# Nanobody variants against a cyanobacterial DUF433 protein

The target is a DUF433 domain-containing protein from Cyanophyceae.

Target sequence: MTHQELETQLLALTPTEKAEAIQILTQTLNQGSYRITKTPGVCGSEACIANTRIPIWLLVESRRLGITEAQLLNDYPHISAADLVNAWAYANAHPEEIAAAIDKNEAA

Starting nanobody, numbered sequentially along the chain: QLQLVESGGGLVQAGGSMRLSCAASGSVSLKSAGWHRQAPGKQRELVAAIISGYTFYDDSVKGRFTISRDNTKNTVYLQMNSLKVEDTAVYYCARLSSTDPSYKYWGQGTQVTVSS

Co-folded model of the target and the binder:
Amino acid sequence: MTHQELETQLLALTPTEKAEAIQILTQTLNQGSYRITKTPGVCGSEACIANTRIPIWLLVESRRLGITEAQLLNDYPHISAADLVNAWAYANAHPEEIAAAIDKNEAA
Amino acid sequence: QLQLVESGGGLVQAGGSMRLSCAASGSVSLKSAGWHRQAPGKQRELVAAIISGYTFYDDSVKGRFTISRDNTKNTVYLQMNSLKVEDTAVYYCARLSSTDPSYKYWGQGTQVTVSS
């Protein structure tokens, strides 16, 4: 579906349908981000899995270097498969942020 | 132009030790790098990785291999202890491209042969 096709479909919705779509989309996005936090003094304020010191950029780099999801869950037993799914969704939604974090850690 | 150069491979008896080195040419950091190996007839597999200060090891080498980095020399090392015949492979150093996230830079590889 193209951007123009999506826009056309969304603009054609009734006010009630628009409200329902917003609620559905908000719930889906919140579920993808609700356990990802940016906390001053934790991970240098970078996006991390909530209640951990595991930054999203680290998970992205690990996967790119060939570390499997099974190996990640084995190495970090306090995170879940859902945490990895949320991390991938976050990285896909914030590609420039994750790339910048990777570059920052390579330059240091 | 980034070039990765592995060194330190050779012949060693089972139970022995060996240290591999990976150096990068140019200004590109090896702060995030991995060691892979490829045995004859097998796919290349990740053995160890260092990503900034975080380390990862394949289960088959945990407790025997140690990856480390010397920031002053821009060099990554793989210390291999208690070597086994099944560790025989060509060992490759790899680094991710900073400009193309789908591309890895590879060295030419160094042969490690463990004899019984």

All structures and binding effects here are computed rather than measured, and may be mistaken.

1. Q: The binder's Ile51 and Tyr54, both in CDR2, rest on target Leu58, and Ile51 also meets target Trp57, Glu61, Ser62 and Leu65. Gain, loss or no change from Ile51Val+Tyr54Arg? A: A predicted loss, so the start remains the current lead. Arg54 keeps the Leu58 contact and hydrogen-bonds to target Tyr76, but Val51 no longer reaches Trp57 or Leu65. Poorer hydrophobic packing may outweigh that bond and new ones from CDR1.

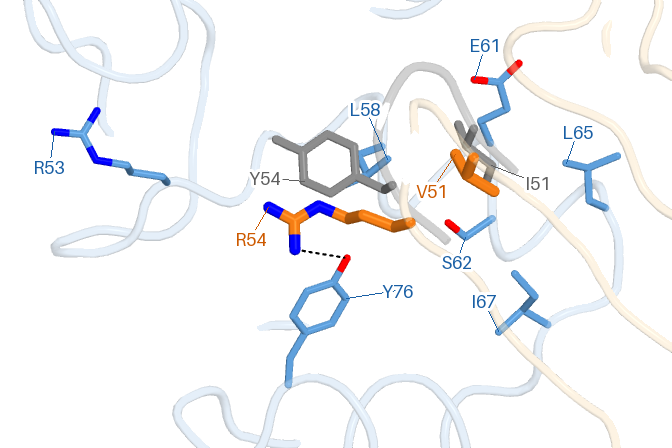
Ile51Val+Tyr54Arg near target Leu58, Leu65 and Tyr76, with old side chains gray, new ones orange and target residues blue. Here and below, any dashes link polar atoms that lie close in one sampled model; some don't hold up in repeat predictions, and the text doesn't count them.

2. Q: Binder Ser52 in CDR2 grazes target Trp57 and Asn105, while Ser98 in CDR3 grazes target Asp103. Would you expect Ser52Lys+Ser98Val to destabilise the complex? A: Yes, it is likely destabilised. Lys52 lies against Trp57 and Asn105, and Val98 has no lasting contact. The contacts do not explain the loss.

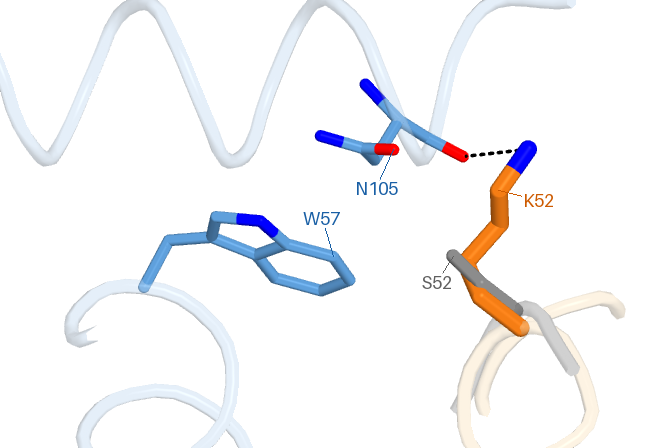
Ser52Lys beside target Trp57 and Asn105.

3. Q: Binder Gly34 in CDR1 just brushes target Leu65, and binder Tyr54 rests on target Leu58. Is Gly34Tyr+Tyr54Asn likely to harm binding? A: Yes, it is predicted to be very harmful. No reliable binding arrangement emerges. A ring may not fit where glycine sits, and asparagine offers less packing surface than tyrosine.

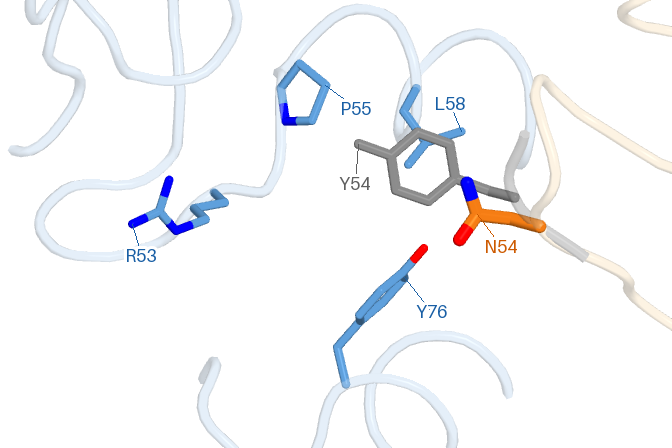
Tyr54Asn with target Pro55, Leu58 and Tyr76.

4. Q: Binder Lys31 in CDR1 hydrogen-bonds to the backbone of target Asn105 and touches target Glu106 and Ala108, while binder Tyr54 covers target Leu58. Gain, loss or no change from Lys31Arg+Tyr54Gly? A: A large predicted loss. The binder cannot be placed with confidence. Arginine keeps the positive charge, so removing the tyrosine ring seems the likelier cause, though the swaps are not separated.

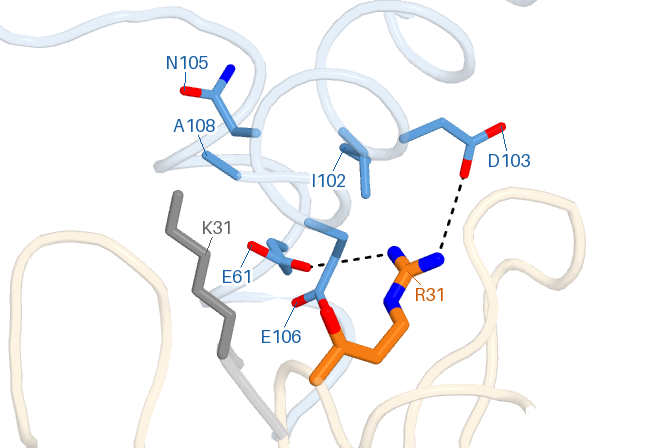
Lys31Arg among target Glu61, Asn105, Glu106 and Ala108.

5. Q: Binder Ser52 skims target Trp57 and Asn105, and binder Tyr54 meets target Leu58. Would you expect Ser52Phe+Tyr54Val to destabilise the complex? A: Yes, it is likely much less stable. Its geometry is uncertain. Phenylalanine may crowd its neighbours, or valine may be too short to replace the ring.

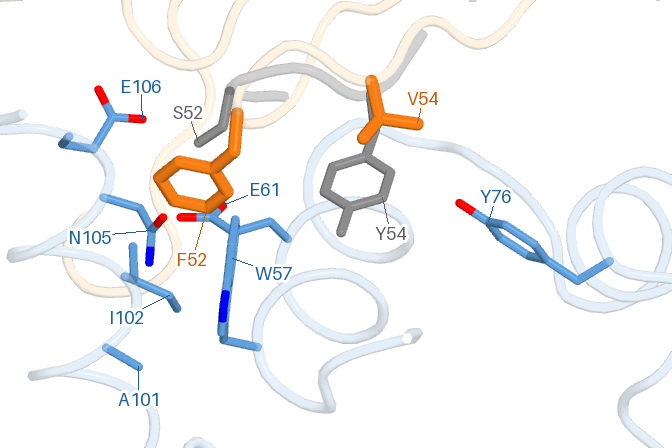
Ser52Phe+Tyr54Val laid onto the current lead's pose, near target Trp57, Tyr76 and Asn105.

6. Q: Binder Ile51 and Tyr54 share the target helix around Leu58. Is Ile51Val+Tyr54Met likely to harm binding? A: Yes, weaker binding is predicted. There is no dependable model of the contacts. Both replacements are hydrophobic, which suggests that this patch needs a particular reach and shape as well as nonpolar surface.

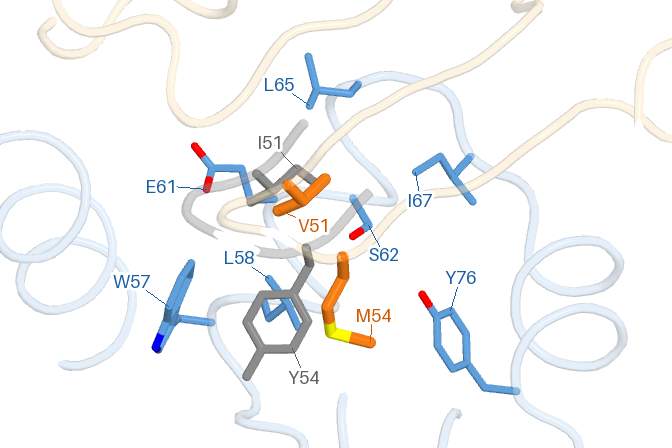
Ile51Val+Tyr54Met facing target Trp57, Leu58 and Leu65.

7. Q: Binder Gly34 lightly touches target Leu65, and binder Tyr54 leans on target Leu58. Gain, loss or no change from Gly34Pro+Tyr54Ser? A: A large computed loss. The binder finds no convincing position. Proline may distort a backbone suited to glycine, while serine gives up the aromatic surface.

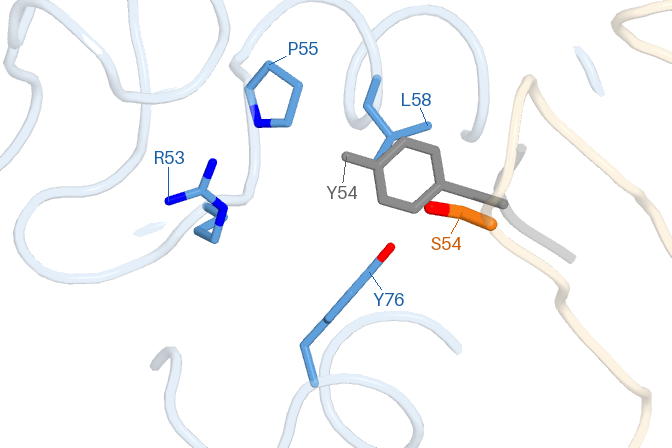
Tyr54Ser near target Arg53, Leu58 and Tyr76.

8. Q: Binder Phe56 in CDR2 lies against target Ile67, Gln71 and Asp75, and binder Ser98 brushes target Asp103. Would you expect Phe56Gly+Ser98Asp to destabilise the complex? A: Yes, it is likely destabilised. The new contacts are unresolved. Removing the ring could leave a gap, and the added negative charge could repel Asp103.

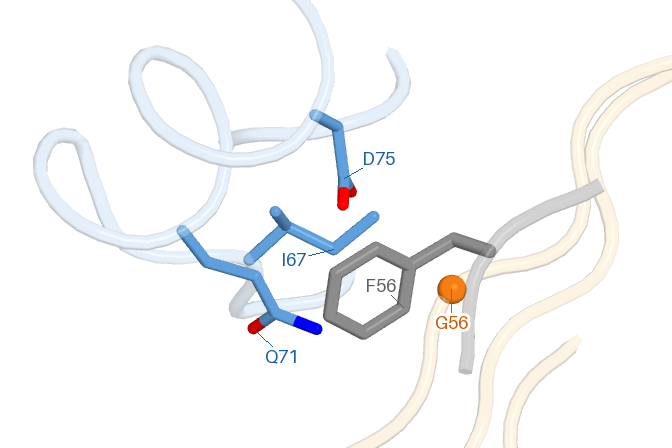
Phe56Gly opposite target Ile67, Gln71 and Asp75.

9. Q: Binder Lys31 meets target Asn105, Glu106 and Ala108, while the backbone of Ser97 in CDR3 hydrogen-bonds to target Arg64. Is Lys31Tyr+Ser97Pro likely to harm binding? A: Yes, severe harm is predicted. No trustworthy complex results. Losing a positive charge near Glu106 may hurt, as may constraining CDR3 with proline.

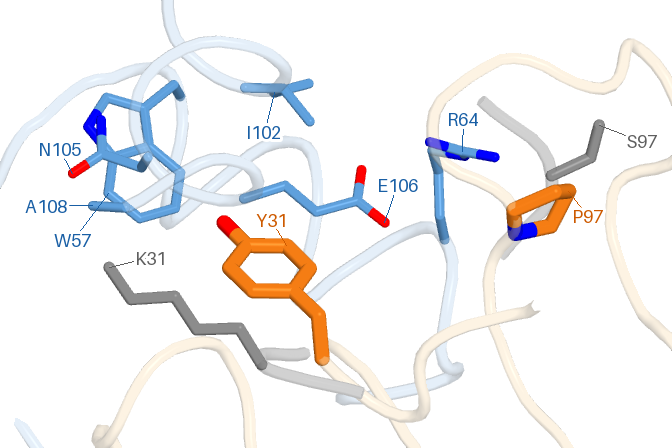
Lys31Tyr+Ser97Pro with target Arg64, Asn105 and Glu106.

10. Q: In the binder's CDR3, Ser97 and Lys104 both hydrogen-bond to target Arg64, and Lys104 also touches target Leu65. Gain, loss or no change from Ser97Gln+Lys104Phe? A: Essentially no predicted change, so neither swap is kept. Both bonds disappear, but Phe104 retains the Leu65 contact. New CDR1 hydrogen bonds and contact between binder Ser52 and target Trp57 may compensate.

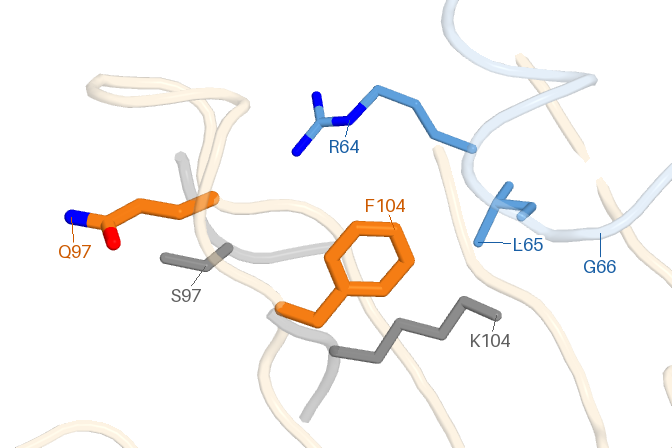
Ser97Gln+Lys104Phe beside target Arg64, Leu65 and Gly66.

11. Q: Binder Leu96 in CDR3 sits against target Arg64 and Leu65, and binder Gly34 grazes that same leucine. Would you expect Gly34Tyr+Leu96Tyr to destabilise the complex? A: Yes, it is likely strongly destabilised. The binder's placement becomes unreliable. Two bulky rings near Leu65 may overfill the available space.

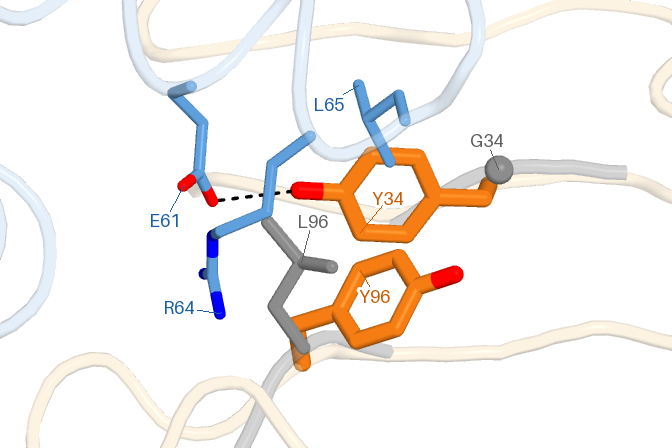
Gly34Tyr+Leu96Tyr around target Glu61, Arg64 and Leu65.

12. Q: Binder Phe56 covers target Ile67, Gln71 and Asp75, and binder Leu96 meets target Arg64 and Leu65. Is Phe56Leu+Leu96Tyr likely to harm binding? A: Yes, it is predicted to be harmful. The contacts cannot be read with confidence. Leucine may underfill the first site, or tyrosine may crowd the second.

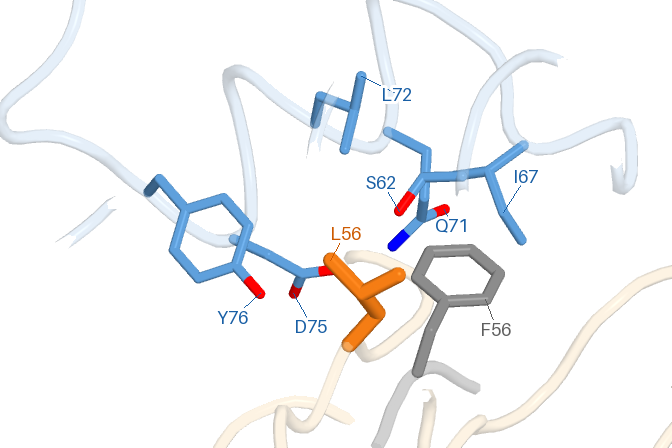
Phe56Leu near target Ile67, Gln71 and Asp75.

13. Q: Binder Ser97 bonds through its backbone to target Arg64, and binder Ser98 skims target Asp103. Gain, loss or no change from Ser97Tyr+Ser98Gly? A: About no change is predicted, and the current lead stands. Backbone hydrogen bonds to Arg64 shift from binder residues 97 and 101 to Gly98 and Asp100. The loop seems able to hold this arginine in more than one way.

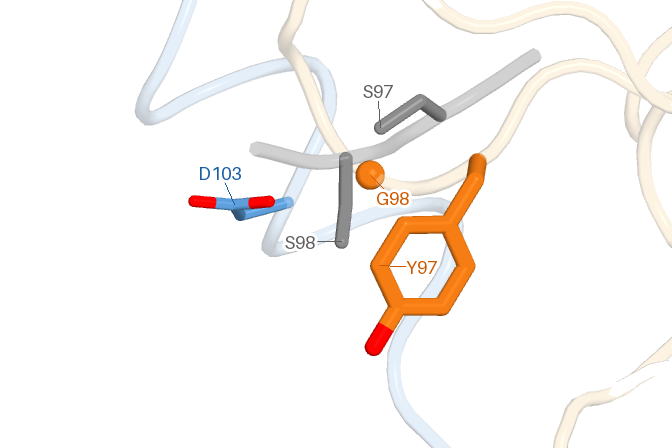
Ser97Tyr+Ser98Gly with target Asp103.

14. Q: Binder Gly53 in CDR2 has no persistent target contact, while Arg95 in CDR3 forms a salt bridge with target Glu106. Would you expect Gly53Ser+Arg95Met to destabilise the complex? A: No, it is likely stabilised, and this variant becomes the current lead. Neither new residue holds a target contact. Binder Ser52 settles against target Trp57, while binder Lys104 leaves target Leu65. These contacts do not clearly explain the gain, but the salt bridge appears dispensable, perhaps because pairing charges also costs them their surrounding water.

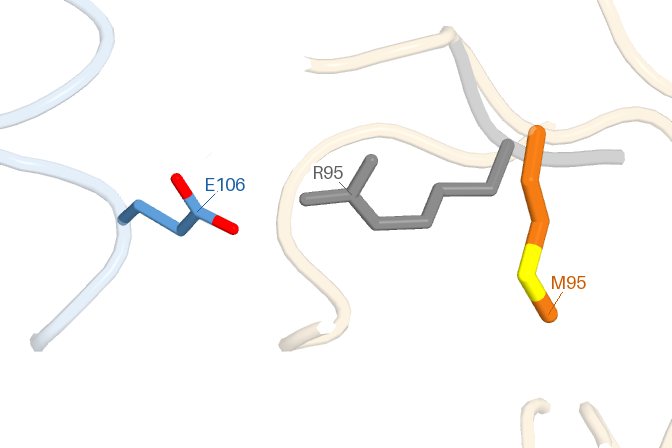
Arg95Met beside target Glu106.

15. Q: In the current lead, Tyr54 touches target Leu58, Ile67, Asp75 and Tyr76 and hydrogen-bonds to Asp75. The backbone of Pro101 in CDR3 bonds to target Arg64. Is Tyr54Lys+Pro101Gln likely to harm binding? A: Yes, a large loss is predicted. Lys54 reaches only Tyr76, Gln101 merely grazes Arg64, and nearby CDR2 contacts shift. A flexible lysine probably cannot replace the broad ring, and losing proline may loosen CDR3.

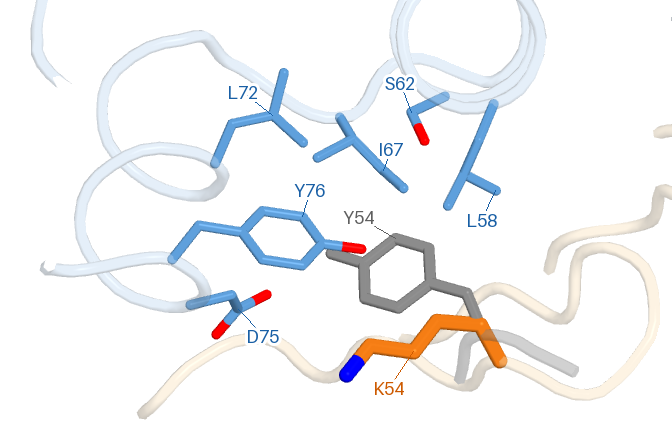
Tyr54Lys among target Leu58, Ile67, Asp75 and Tyr76.

16. Q: Binder Lys31 now rests on target Glu106, and binder Lys104 hydrogen-bonds to the backbone of target Arg64. Gain, loss or no change from Lys31Arg+Lys104Leu? A: A predicted gain, and both swaps join the current lead. Arg31 touches target Ile102 and Glu106 and forms a salt bridge with target Glu61, although it approaches the like-charged Arg64. Leu104 meets target Leu65, as do binder Ser32 and Leu46. Either the charge pairing or the added packing could account for the gain. The result also points toward Tyr54Gly as the trouble in variant 4.

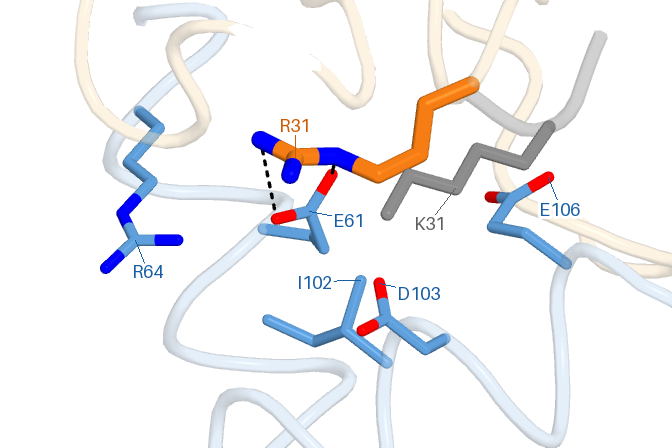
Lys31Arg with target Glu61, Arg64, Ile102 and Glu106.

17. Q: Binder Asp58 in CDR2 hydrogen-bonds to target Gln71, and Ser102 in CDR3 brushes target Arg64. Would you expect Asp58His+Ser102Gln to destabilise the complex? A: No, stability likely stays about the same, and the swaps are not kept. Each new residue only grazes the same partner, and binder Leu46 loses some packing. The hydrogen bond from Asp58 seems to contribute little.

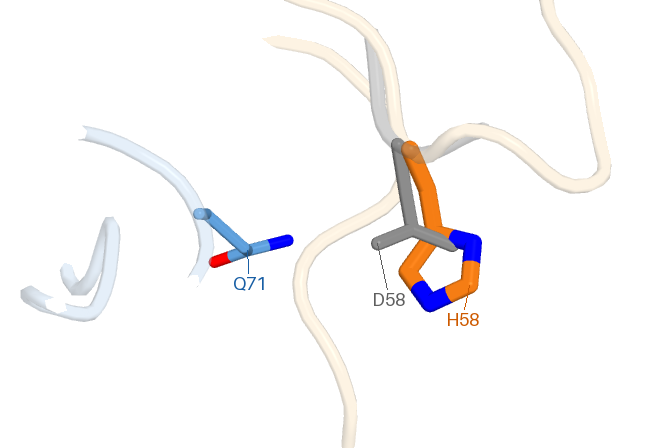
Asp58His beside target Gln71.

18. Q: Binder Arg31 pairs with target Glu61, while its CDR1 neighbour Ser32 hydrogen-bonds to target Glu61 and Glu106 and touches target Leu65. Is Arg31Gly+Ser32Tyr likely to harm binding? A: Yes, it is predicted to be very harmful. No credible arrangement remains. Glycine cannot form the salt bridge, and tyrosine is probably too large for serine's place by the glutamates.

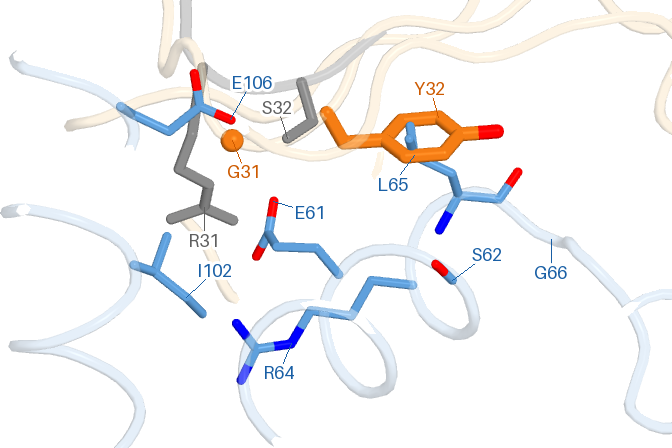
Arg31Gly+Ser32Tyr laid onto the current lead's pose, near target Glu61, Leu65 and Glu106.

The best design overall is variant 16, which carries Lys31Arg+Gly53Ser+Arg95Met+Lys104Leu. It ranks far above the start in the predictions, and its interface is modelled with moderate confidence.

Final sequence: QLQLVESGGGLVQAGGSMRLSCAASGSVSLRSAGWHRQAPGKQRELVAAIISSYTFYDDSVKGRFTISRDNTKNTVYLQMNSLKVEDTAVYYCAMLSSTDPSYLYWGQGTQVTVSS

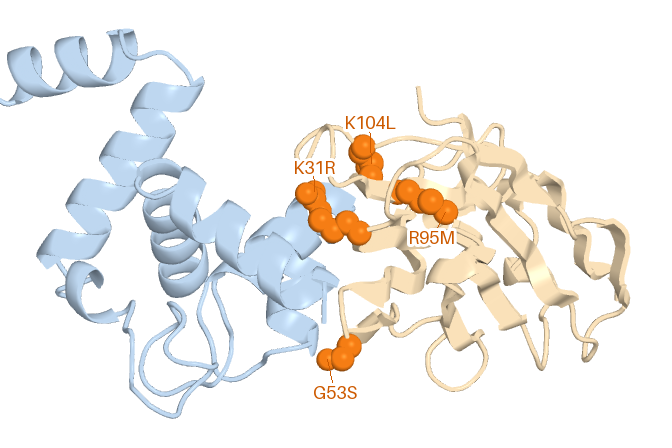
The whole final complex, with the target pale blue, the binder pale orange and the side chains that differ from the start as orange spheres.

The predictions favor a binder that covers the target's hydrophobic patch with closely fitting side chains. Binder Ile51 spans the target helix from Trp57 to Leu65, with aromatic Tyr54 beside it and Phe56 over target Ile67. Binder Leu96 and Leu104, together with framework Leu46, gather around target Leu65. At target Glu61 and Glu106, the favored pairing is a long, positive Arg31 with a small, hydrogen-bonding Ser32. Binder position 95 needs no charge, and positions 58, 97, 98 and 102 tolerate some changes.

The clearest thing to avoid is replacing binder Tyr54, since every variant that does so ranks lower. The predictions also disfavor smaller residues at binder positions 51 and 56, tyrosine at 32, 34 or 96, proline at 34 or 97, and losing the charge at 31. Because all the swaps come in pairs, each preference for a single position remains an inference.